Client: The target is a fungal (Ascomycota) cyclin-dependent kinase regulatory subunit, and the binder is a nanobody.

Target sequence: MATTAKNTAALVSSPPSRKNARSVRSLTDAERARLEEFAELIHYSPRYSDDSHEYRHVMLPKQMLKVIPKEYFDGDTGTLKILYEEEWRGLGITQSLGWEHYETHVPEPWILLFRRSK

Starting nanobody: QVQLVESGGGSVQAGGSLRLSCAASGNISGIYRMGWFRQAPGKEREGVAALRRGKGTTYYADSVKGRFTVSLDNAKNTVYLQMNSLKPEDTALYYCAASLGPTYTALFLSSAYNYWGQGTQVTVSA

The predicted pose of the binder on its target:
Amino acid sequence: MATTAKNTAALVSSPPSRKNARSVRSLTDAERARLEEFAELIHYSPRYSDDSHEYRHVMLPKQMLKVIPKEYFDGDTGTLKILYEEEWRGLGITQSLGWEHYETHVPEPWILLFRRSK
Amino acid sequence: QVQLVESGGGSVQAGGSLRLSCAASGNISGIYRMGWFRQAPGKEREGVAALRRGKGTTYYADSVKGRFTVSLDNAKNTVYLQMNSLKPEDTALYYCAASLGPTYTALFLSSAYNYWGQGTQVTVSA
Repeated sequence: MATTAKNTAALVSSPPSRKNARSVRSLTDAERARLEEFAELIHYSPRYSDDSHEYRHVMLPKQMLKVIPKEYFDGDTGTLKILYEEEWRGLGITQSLGWEHYETHVPEPWILLFRRSK
Repeated sequence: QVQLVESGGGSVQAGGSLRLSCAASGNISGIYRMGWFRQAPGKEREGVAALRRGKGTTYYADSVKGRFTVSLDNAKNTVYLQMNSLKPEDTALYYCAASLGPTYTALFLSSAYNYWGQGTQVTVSA
């Protein structure tokens, strides 16, 4: 609906916020084919845990960053955004159900930080 | 600045125990967490155990959980790593590390830590 009638779409700014931050950005077939070349180079750390969560970090080859869609990056910081499950699986990251990308690691933007409830 | 000094390394037979200590000094009031890492020859440095200072929450790599315990003595500003049931695979140079502030929650990435000790060798023979 366009009420926002007042169209301009962006009329009412969105919020942001957590509940509407953004929609999933699906990969094109060409993007997926280029990313697949890196899949076997992705490194998965051993897990560690506290009482409530398991944790793992996943390290992408640095050259892979050049082929990830720009929309997956925060334009101000240059790091990856927090990716939805469909997005990080589309990059070629393979892990069981329940893992979520929960934080960016600014010093090493090719590293994704994952956690899962126990 | 913060200085970290490890001690307690040595040689022990498999099944044995060692306790590592890491004394922190300097401007330590801002330390948010402390951790232990290890590096065996030819391998990448890996996180072993970490502790968040205020709440005292402890974190362990799956490979050492149940055998190693990290603890902190606030009065002495010393973090300990008690290592029991040691295996040859635990042989490594062990480093203490500390970070300021709650900027990152990546407890087992070395780049999340601001200060490092020089390391103490642990050797476990079969």

What does the site look like?

Consultant: All the structures and outcomes we discuss are model predictions, not measurements. Numbering runs sequentially along each chain, without an antibody scheme. The target offers a sheet surface, including Tyr55, His57, Glu103, Ile111 and Leu113, bordered by loops carrying Arg47 to Asp50 and His105 to Glu108. The nanobody's CDR3 covers the region around target His105, while CDR2 and nearby framework meet the Arg47 loop.

Client: The first candidate is Leu107Arg in CDR3, where the leucine grazes target Tyr48. How does it fare?

Consultant: Predicted binding is far weaker, and no reliable pose emerges. A long, charged side chain probably fits poorly beside that ring.

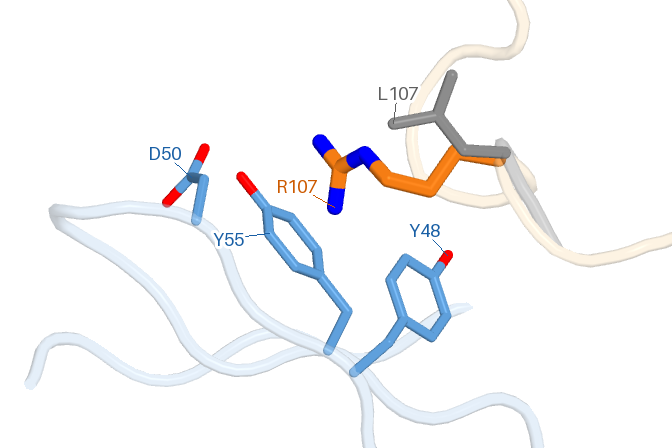
Leu107Arg overlaid on the starting pose near target Tyr48, Asp50 and Tyr55, with the old side chain gray, the new one orange and target residues blue. These views use one predicted model apiece and draw its polar contacts as dashes; some don't hold up in repeat predictions, and the text doesn't count them.

Client: What about Thr58Lys in CDR2? The threonine brushes target Ser49 and Asp50.

Consultant: It outperforms the start in silico and becomes the incumbent. The lysine's contacts remain just as faint, but binder Thr57 now packs against target Asp50. Positive charge near that aspartate may help, though no salt bridge appears.

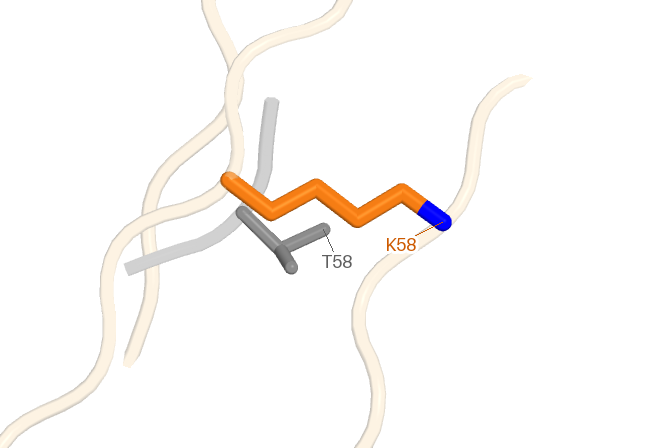
Thr58Lys, with no target residue close enough to draw.

Client: And Leu107Pro, at the leucine that skims target Tyr48?

Consultant: This is a far better predicted binder, so it takes over as incumbent. Proline rests properly against Tyr48. Its compact ring suits an aromatic face, and its restricted backbone may steady CDR3.

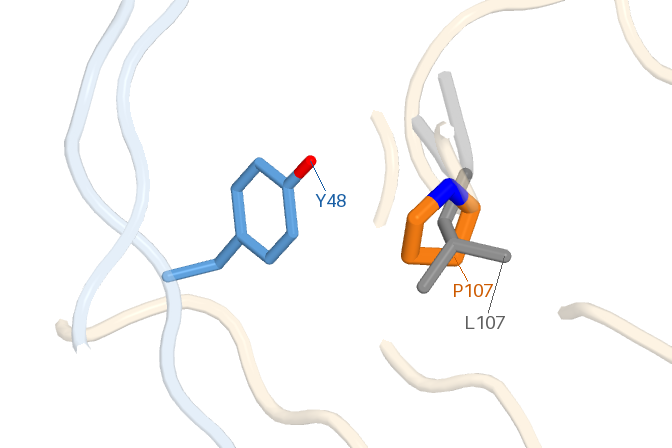
Leu107Pro beside target Tyr48.

Client: Gly54 in CDR2 has no lasting target contact. What does Gly54Arg do?

Consultant: Predicted binding is about the same, and the incumbent stays. Arginine finds no steady partner either, so it presumably faces solvent.

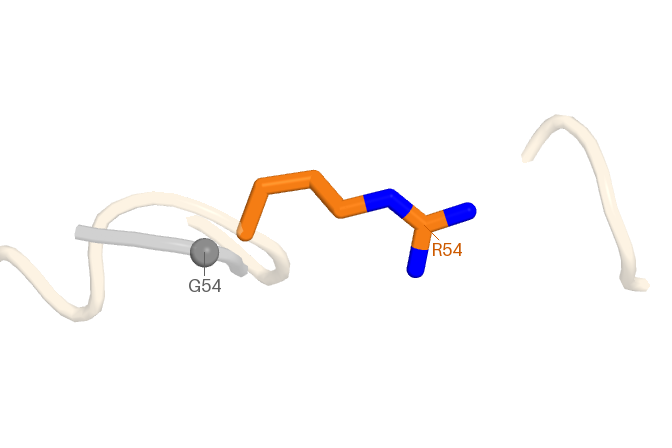
Gly54Arg, with no target residue within drawing range.

Client: Arg33 in CDR1 also lacks a steady target contact. How about Arg33Val?

Consultant: It underperforms badly in silico. Valine makes no steady contact, while binder Thr105 loses its hydrogen bond to target Glu103 and binder Ser111 gains packing against target Glu108. Arg33 may support the shape of CDR3, but these contacts hardly explain so large a drop.

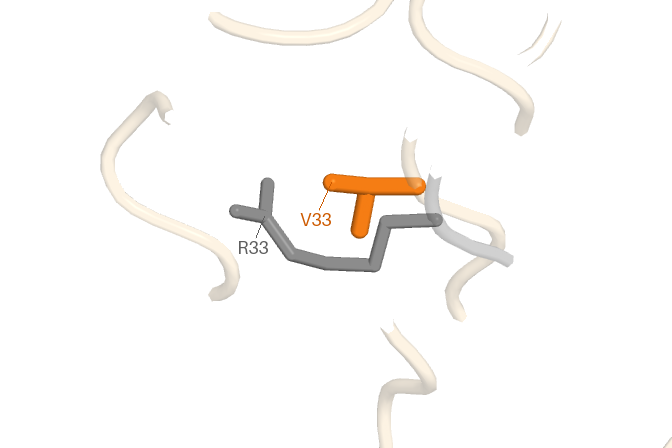
Arg33Val, with no target residue near enough to show.

Client: Next are Thr57Ser, Lys58Pro and Tyr59Glu together. Thr57 lies against target Asp50, Lys58 grazes target Ser49 and Asp50, and Tyr59 packs against target Tyr48, Asp50 and Tyr55.

Consultant: The candidate is a much poorer predicted binder, with no dependable pose. Replacing an aromatic ring with an acid beside Asp50 looks unfavorable, but proline could also distort the backbone, and we cannot separate the three effects.

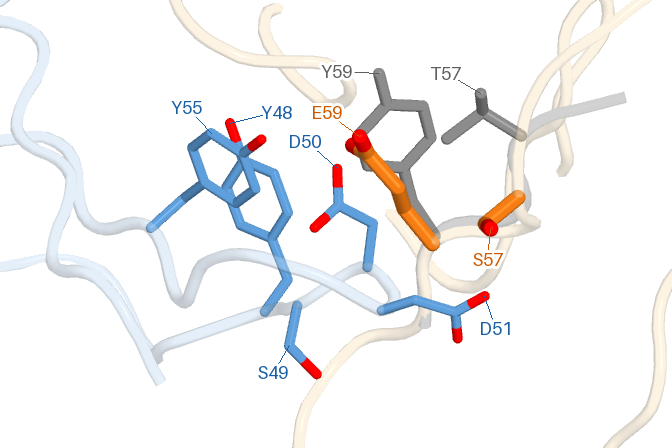
Tyr59Glu and Thr57Ser overlaid on the incumbent's pose near target Tyr48, Asp50 and Tyr55.

Client: Binder Phe108 packs against target Tyr48. What happens with Phe108Trp?

Consultant: Predicted binding is much weaker. Tryptophan still meets Tyr48, but binder Thr105 loses its hydrogen bond to target Glu103 and leans on target His105. The larger ring may nudge CDR3 out of position.

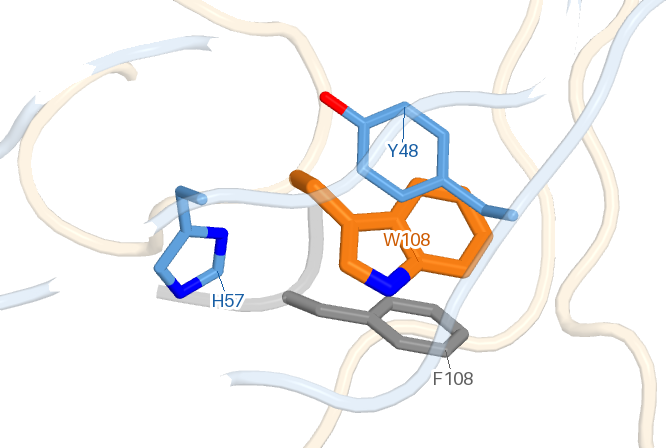
Phe108Trp with target Tyr48 and His57.

Client: And Ser110Pro, at a CDR3 serine with no steady target contact?

Consultant: It performs about equally in silico and is not kept. Proline gains no stable contact, and the loop apparently accommodates it.

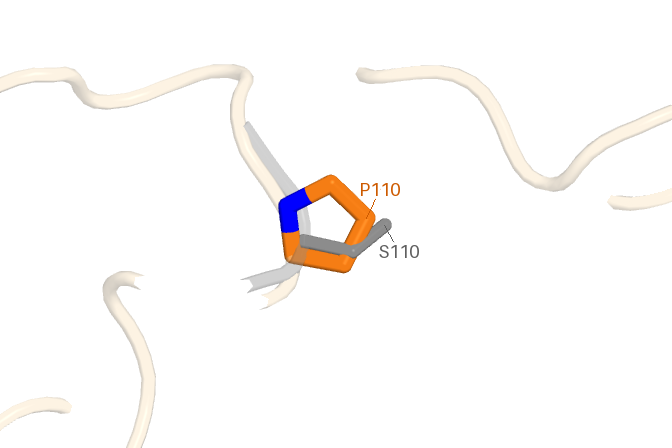
Ser110Pro, with no target residue close enough to appear.

Client: Binder Leu109 nestles against target His57, His105 and Ile111. What does Leu109Gln give?

Consultant: A far poorer predicted binder, whose placement is uncertain. Leucine offers a nonpolar surface to the isoleucine and the histidine rings. Glutamine is similar in size, but burying its amide there is probably costly.

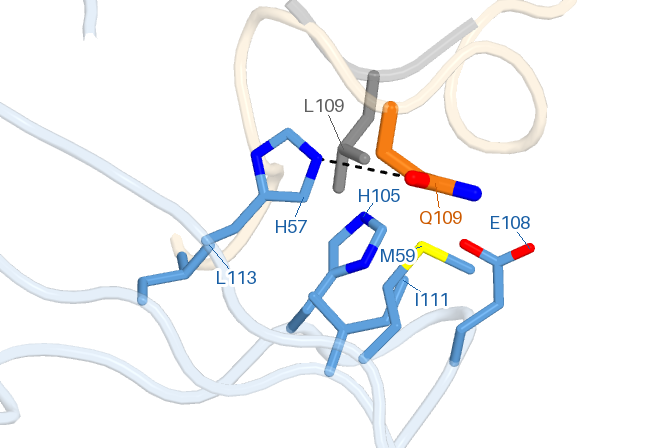
Leu109Gln among target His57, His105, Ile111 and Leu113.

Client: Consider Tyr59Arg, Phe108Ser and Leu109Thr combined. The tyrosine touches target Tyr48, Asp50 and Tyr55, the phenylalanine target Tyr48, and the leucine target His57, His105 and Ile111.

Consultant: In silico it underperforms heavily, without a trustworthy pose. Three packing side chains become charged or polar at once, which likely strips away much of the hydrophobic interface. Their individual shares are unknown.

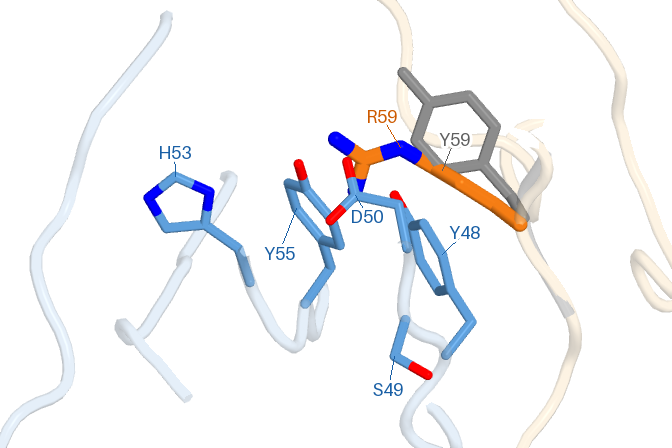
Tyr59Arg overlaid on the incumbent's pose near target Tyr48, Asp50 and Tyr55.

Client: How does Ala106Ser do? That CDR3 alanine sits against target Leu113.

Consultant: Predicted binding is weaker, so the incumbent holds. Serine keeps the Leu113 contact and forms hydrogen bonds with target Tyr48, His57 and, through the backbone, His105. Binder Tyr104 gains contacts with target Glu103 and Val106, while binder Thr105 loses its hydrogen bond to Glu103. The new bonds may not repay the cost of taking a hydroxyl out of water and shifting the loop.

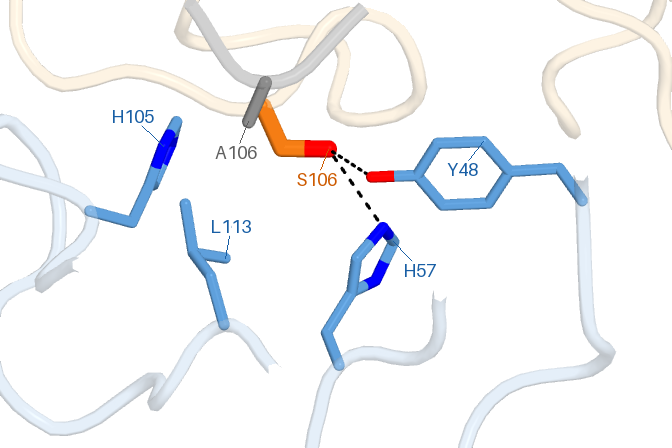
Ala106Ser with target Tyr48, His57, His105 and Leu113.

Client: What about Ser99Leu, Thr105Lys and Ala112Ser, all in CDR3? Ser99 has no steady contact, Thr105 packs against and hydrogen-bonds to target Glu103, and Ala112 just reaches target His105.

Consultant: This candidate is a better predicted binder, and all three changes enter the incumbent. Leu99 has no steady target contact, and Ser112 only brushes His105. Lys105 packs against Glu103 without the threonine's hydrogen bonds, so those are evidently dispensable here. Opposite charges might help, but no salt bridge is seen, and no single change can take the credit.

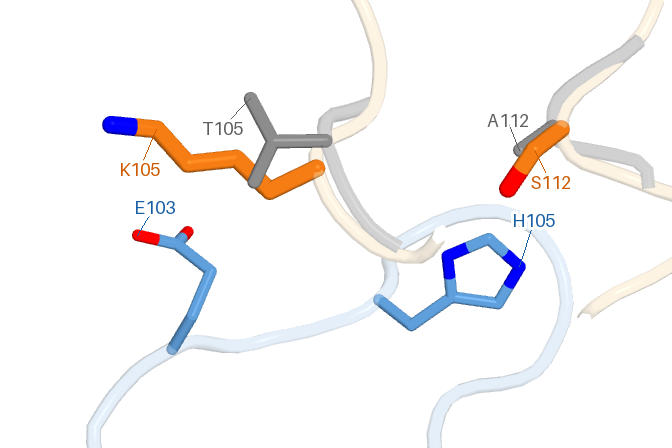
Thr105Lys and Ala112Ser with target Glu103 and His105.

Client: Now Tyr104Trp, Ala106Glu and Phe108Met. The tyrosine rests on target His105 and Pro107, the alanine on target Leu113, and the phenylalanine on target Tyr48.

Consultant: Together they make predicted binding far weaker. Trp104 moves over to target Glu103 and Leu113. Glu106 hydrogen-bonds to target Tyr48 and presses against His57 and Leu113, while Met108 keeps the Tyr48 contact. Binder Thr57 and Lys105 lose their packing on target Asp50 and Glu103. Added bulk and a partly buried charge may be rearranging the interface, though no change is isolated.

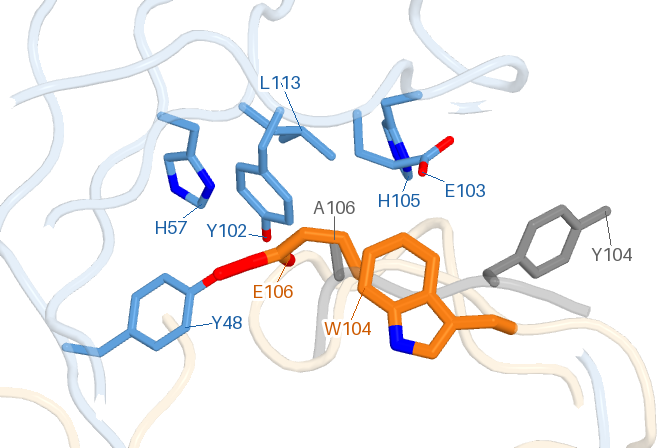
Ala106Glu and Tyr104Trp near target Tyr48, His57, Glu103, His105 and Leu113, with the old binder overlaid on the new pose.

Client: What does Tyr59Asn do alone, at the tyrosine lying against target Tyr48, Asp50 and Tyr55?

Consultant: It underperforms by a wide margin in silico and has no convincing pose. A short amide probably cannot cover the surface that the ring spans.

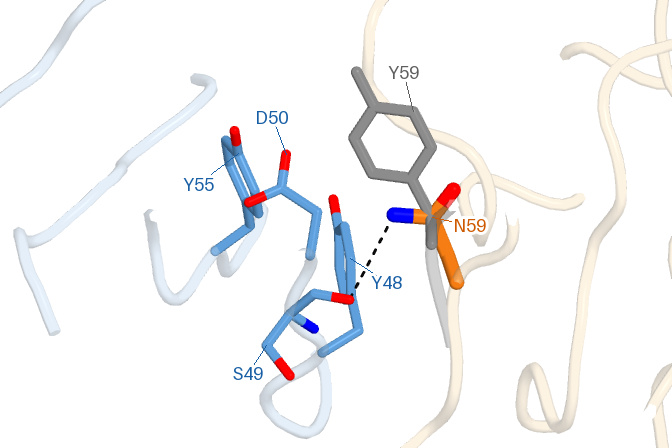
Tyr59Asn with target Tyr48, Ser49, Asp50 and Tyr55.

Client: Binder Ser112 makes only glancing contact with target His105. How about Ser112Tyr?

Consultant: That is a much poorer predicted binder, with no reliable placement. Both alanine and serine fit here, which suggests too little room for a ring beside the target loop.

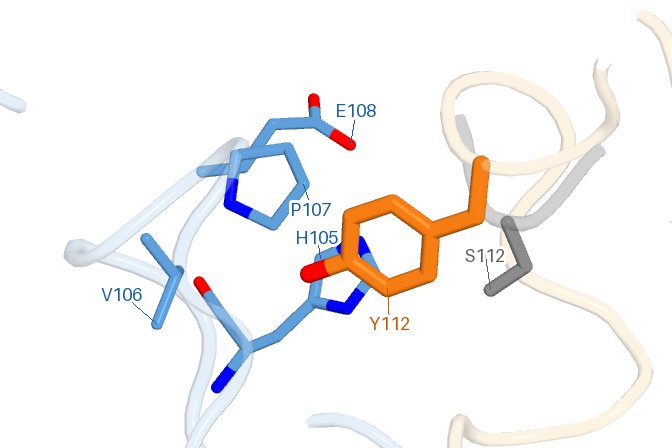
Ser112Tyr overlaid on the incumbent's pose beside target His105, Val106, Pro107 and Glu108.

Client: And Ala106Leu, at the alanine touching target Leu113?

Consultant: Predicted binding is far weaker, and the pose is uncertain. Leucine preserves the nonpolar character, so size is the likely problem. Even serine's smaller addition underperforms in silico, consistent with a tight space.

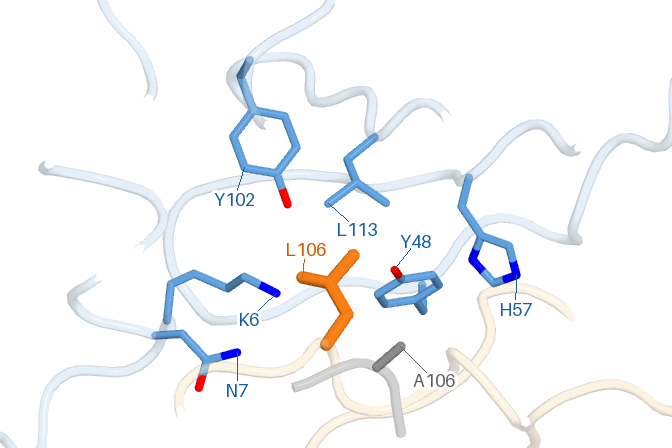
Ala106Leu with target Tyr48, His57, Tyr102 and Leu113.

Client: Take Tyr59Trp, Ala106Leu and Leu109Glu together. Tyr59 meets target Tyr48, Asp50 and Tyr55, Ala106 meets target Leu113, and Leu109 meets target His57, His105 and Ile111.

Consultant: The combination underperforms severely in silico, with no credible pose. Ala106Leu does that by itself, and an acid against target Ile111 probably adds trouble. We therefore learn little about tryptophan at binder position 59.

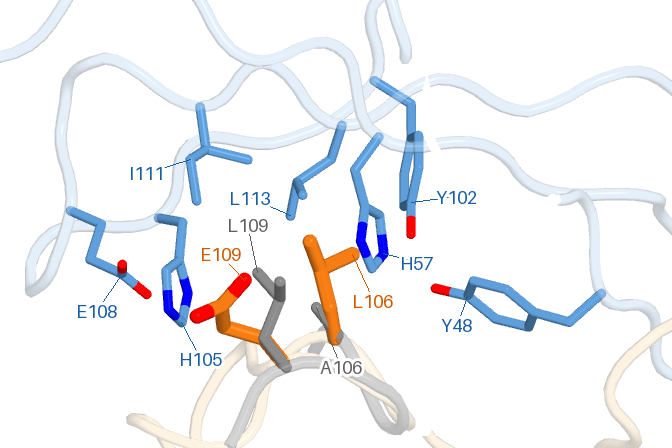
Leu109Glu and Ala106Leu overlaid on the incumbent's pose near target His57, His105, Ile111 and Leu113.

Client: What about Phe108Tyr, adding a hydroxyl to the ring that packs against target Tyr48?

Consultant: It is a far poorer predicted binder, and no dependable pose forms. Taken with the tryptophan result, this suggests a snug space with no room for a longer or wider ring.

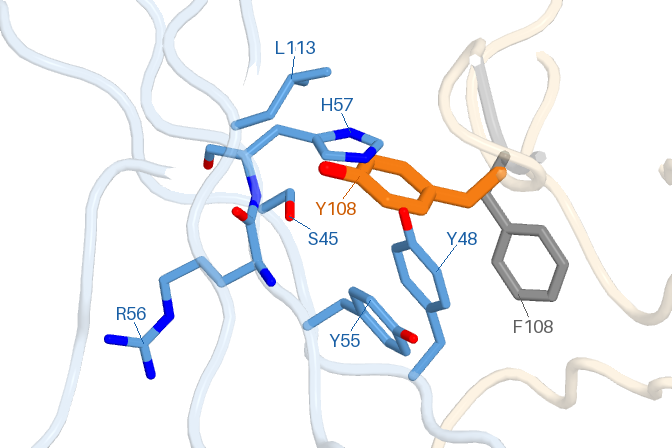
Phe108Tyr overlaid on the incumbent's pose near target Tyr48, Tyr55, His57 and Leu113.

Client: Which design comes out best overall?

Consultant: The incumbent carrying Thr58Lys, Ser99Leu, Thr105Lys, Leu107Pro and Ala112Ser. Its predicted binding is far stronger than the starting nanobody's, and its interface is modelled with confidence.

Final sequence: QVQLVESGGGSVQAGGSLRLSCAASGNISGIYRMGWFRQAPGKEREGVAALRRGKGTKYYADSVKGRFTVSLDNAKNTVYLQMNSLKPEDTALYYCAALLGPTYKAPFLSSSYNYWGQGTQVTVSA

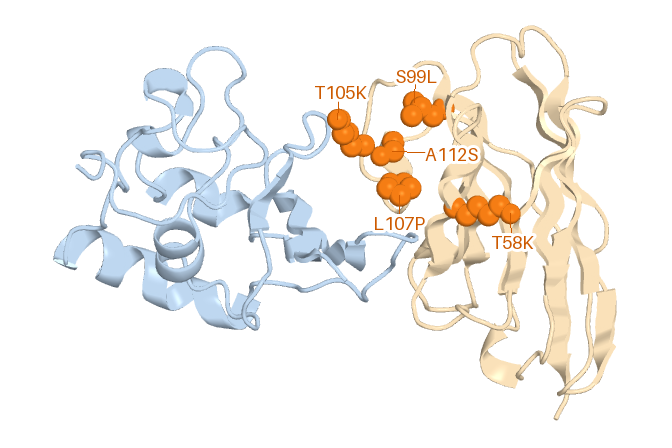
The whole final complex, with the target pale blue, the binder pale orange and side chains that differ from the start as orange spheres.

Client: So what does this target want from a binder?

Consultant: The predictions favor closely fitted, largely nonpolar packing. Target Tyr48 is central, met by binder Tyr59, Pro107 and Phe108. The preferred side chains are tyrosine at 59, which also covers target Asp50 and Tyr55, compact proline at 107 and plain phenylalanine at 108. Binder Leu109 supplies hydrophobic contact with target His57, His105 and Ile111, while binder position 106 is best left as alanine against target Leu113.

Around this core, binder Tyr104 rests on target His105 and Pro107, and binder Ser111 hydrogen-bonds to target His105 and Glu108. In the framework, Asp62 forms a salt bridge with target Arg47, and Tyr60 and Lys65 hydrogen-bond to target Ser49, though none of these residues is varied on its own. Lysine is favored at binder position 58, and at 105 as part of a combination, both near target acids.

The predictions argue against extra bulk at binder positions 106, 108 and 112, polar replacements at 106 and 109, asparagine at 59 and arginine at 107. They also favor keeping binder Arg33, despite its lack of steady target contact.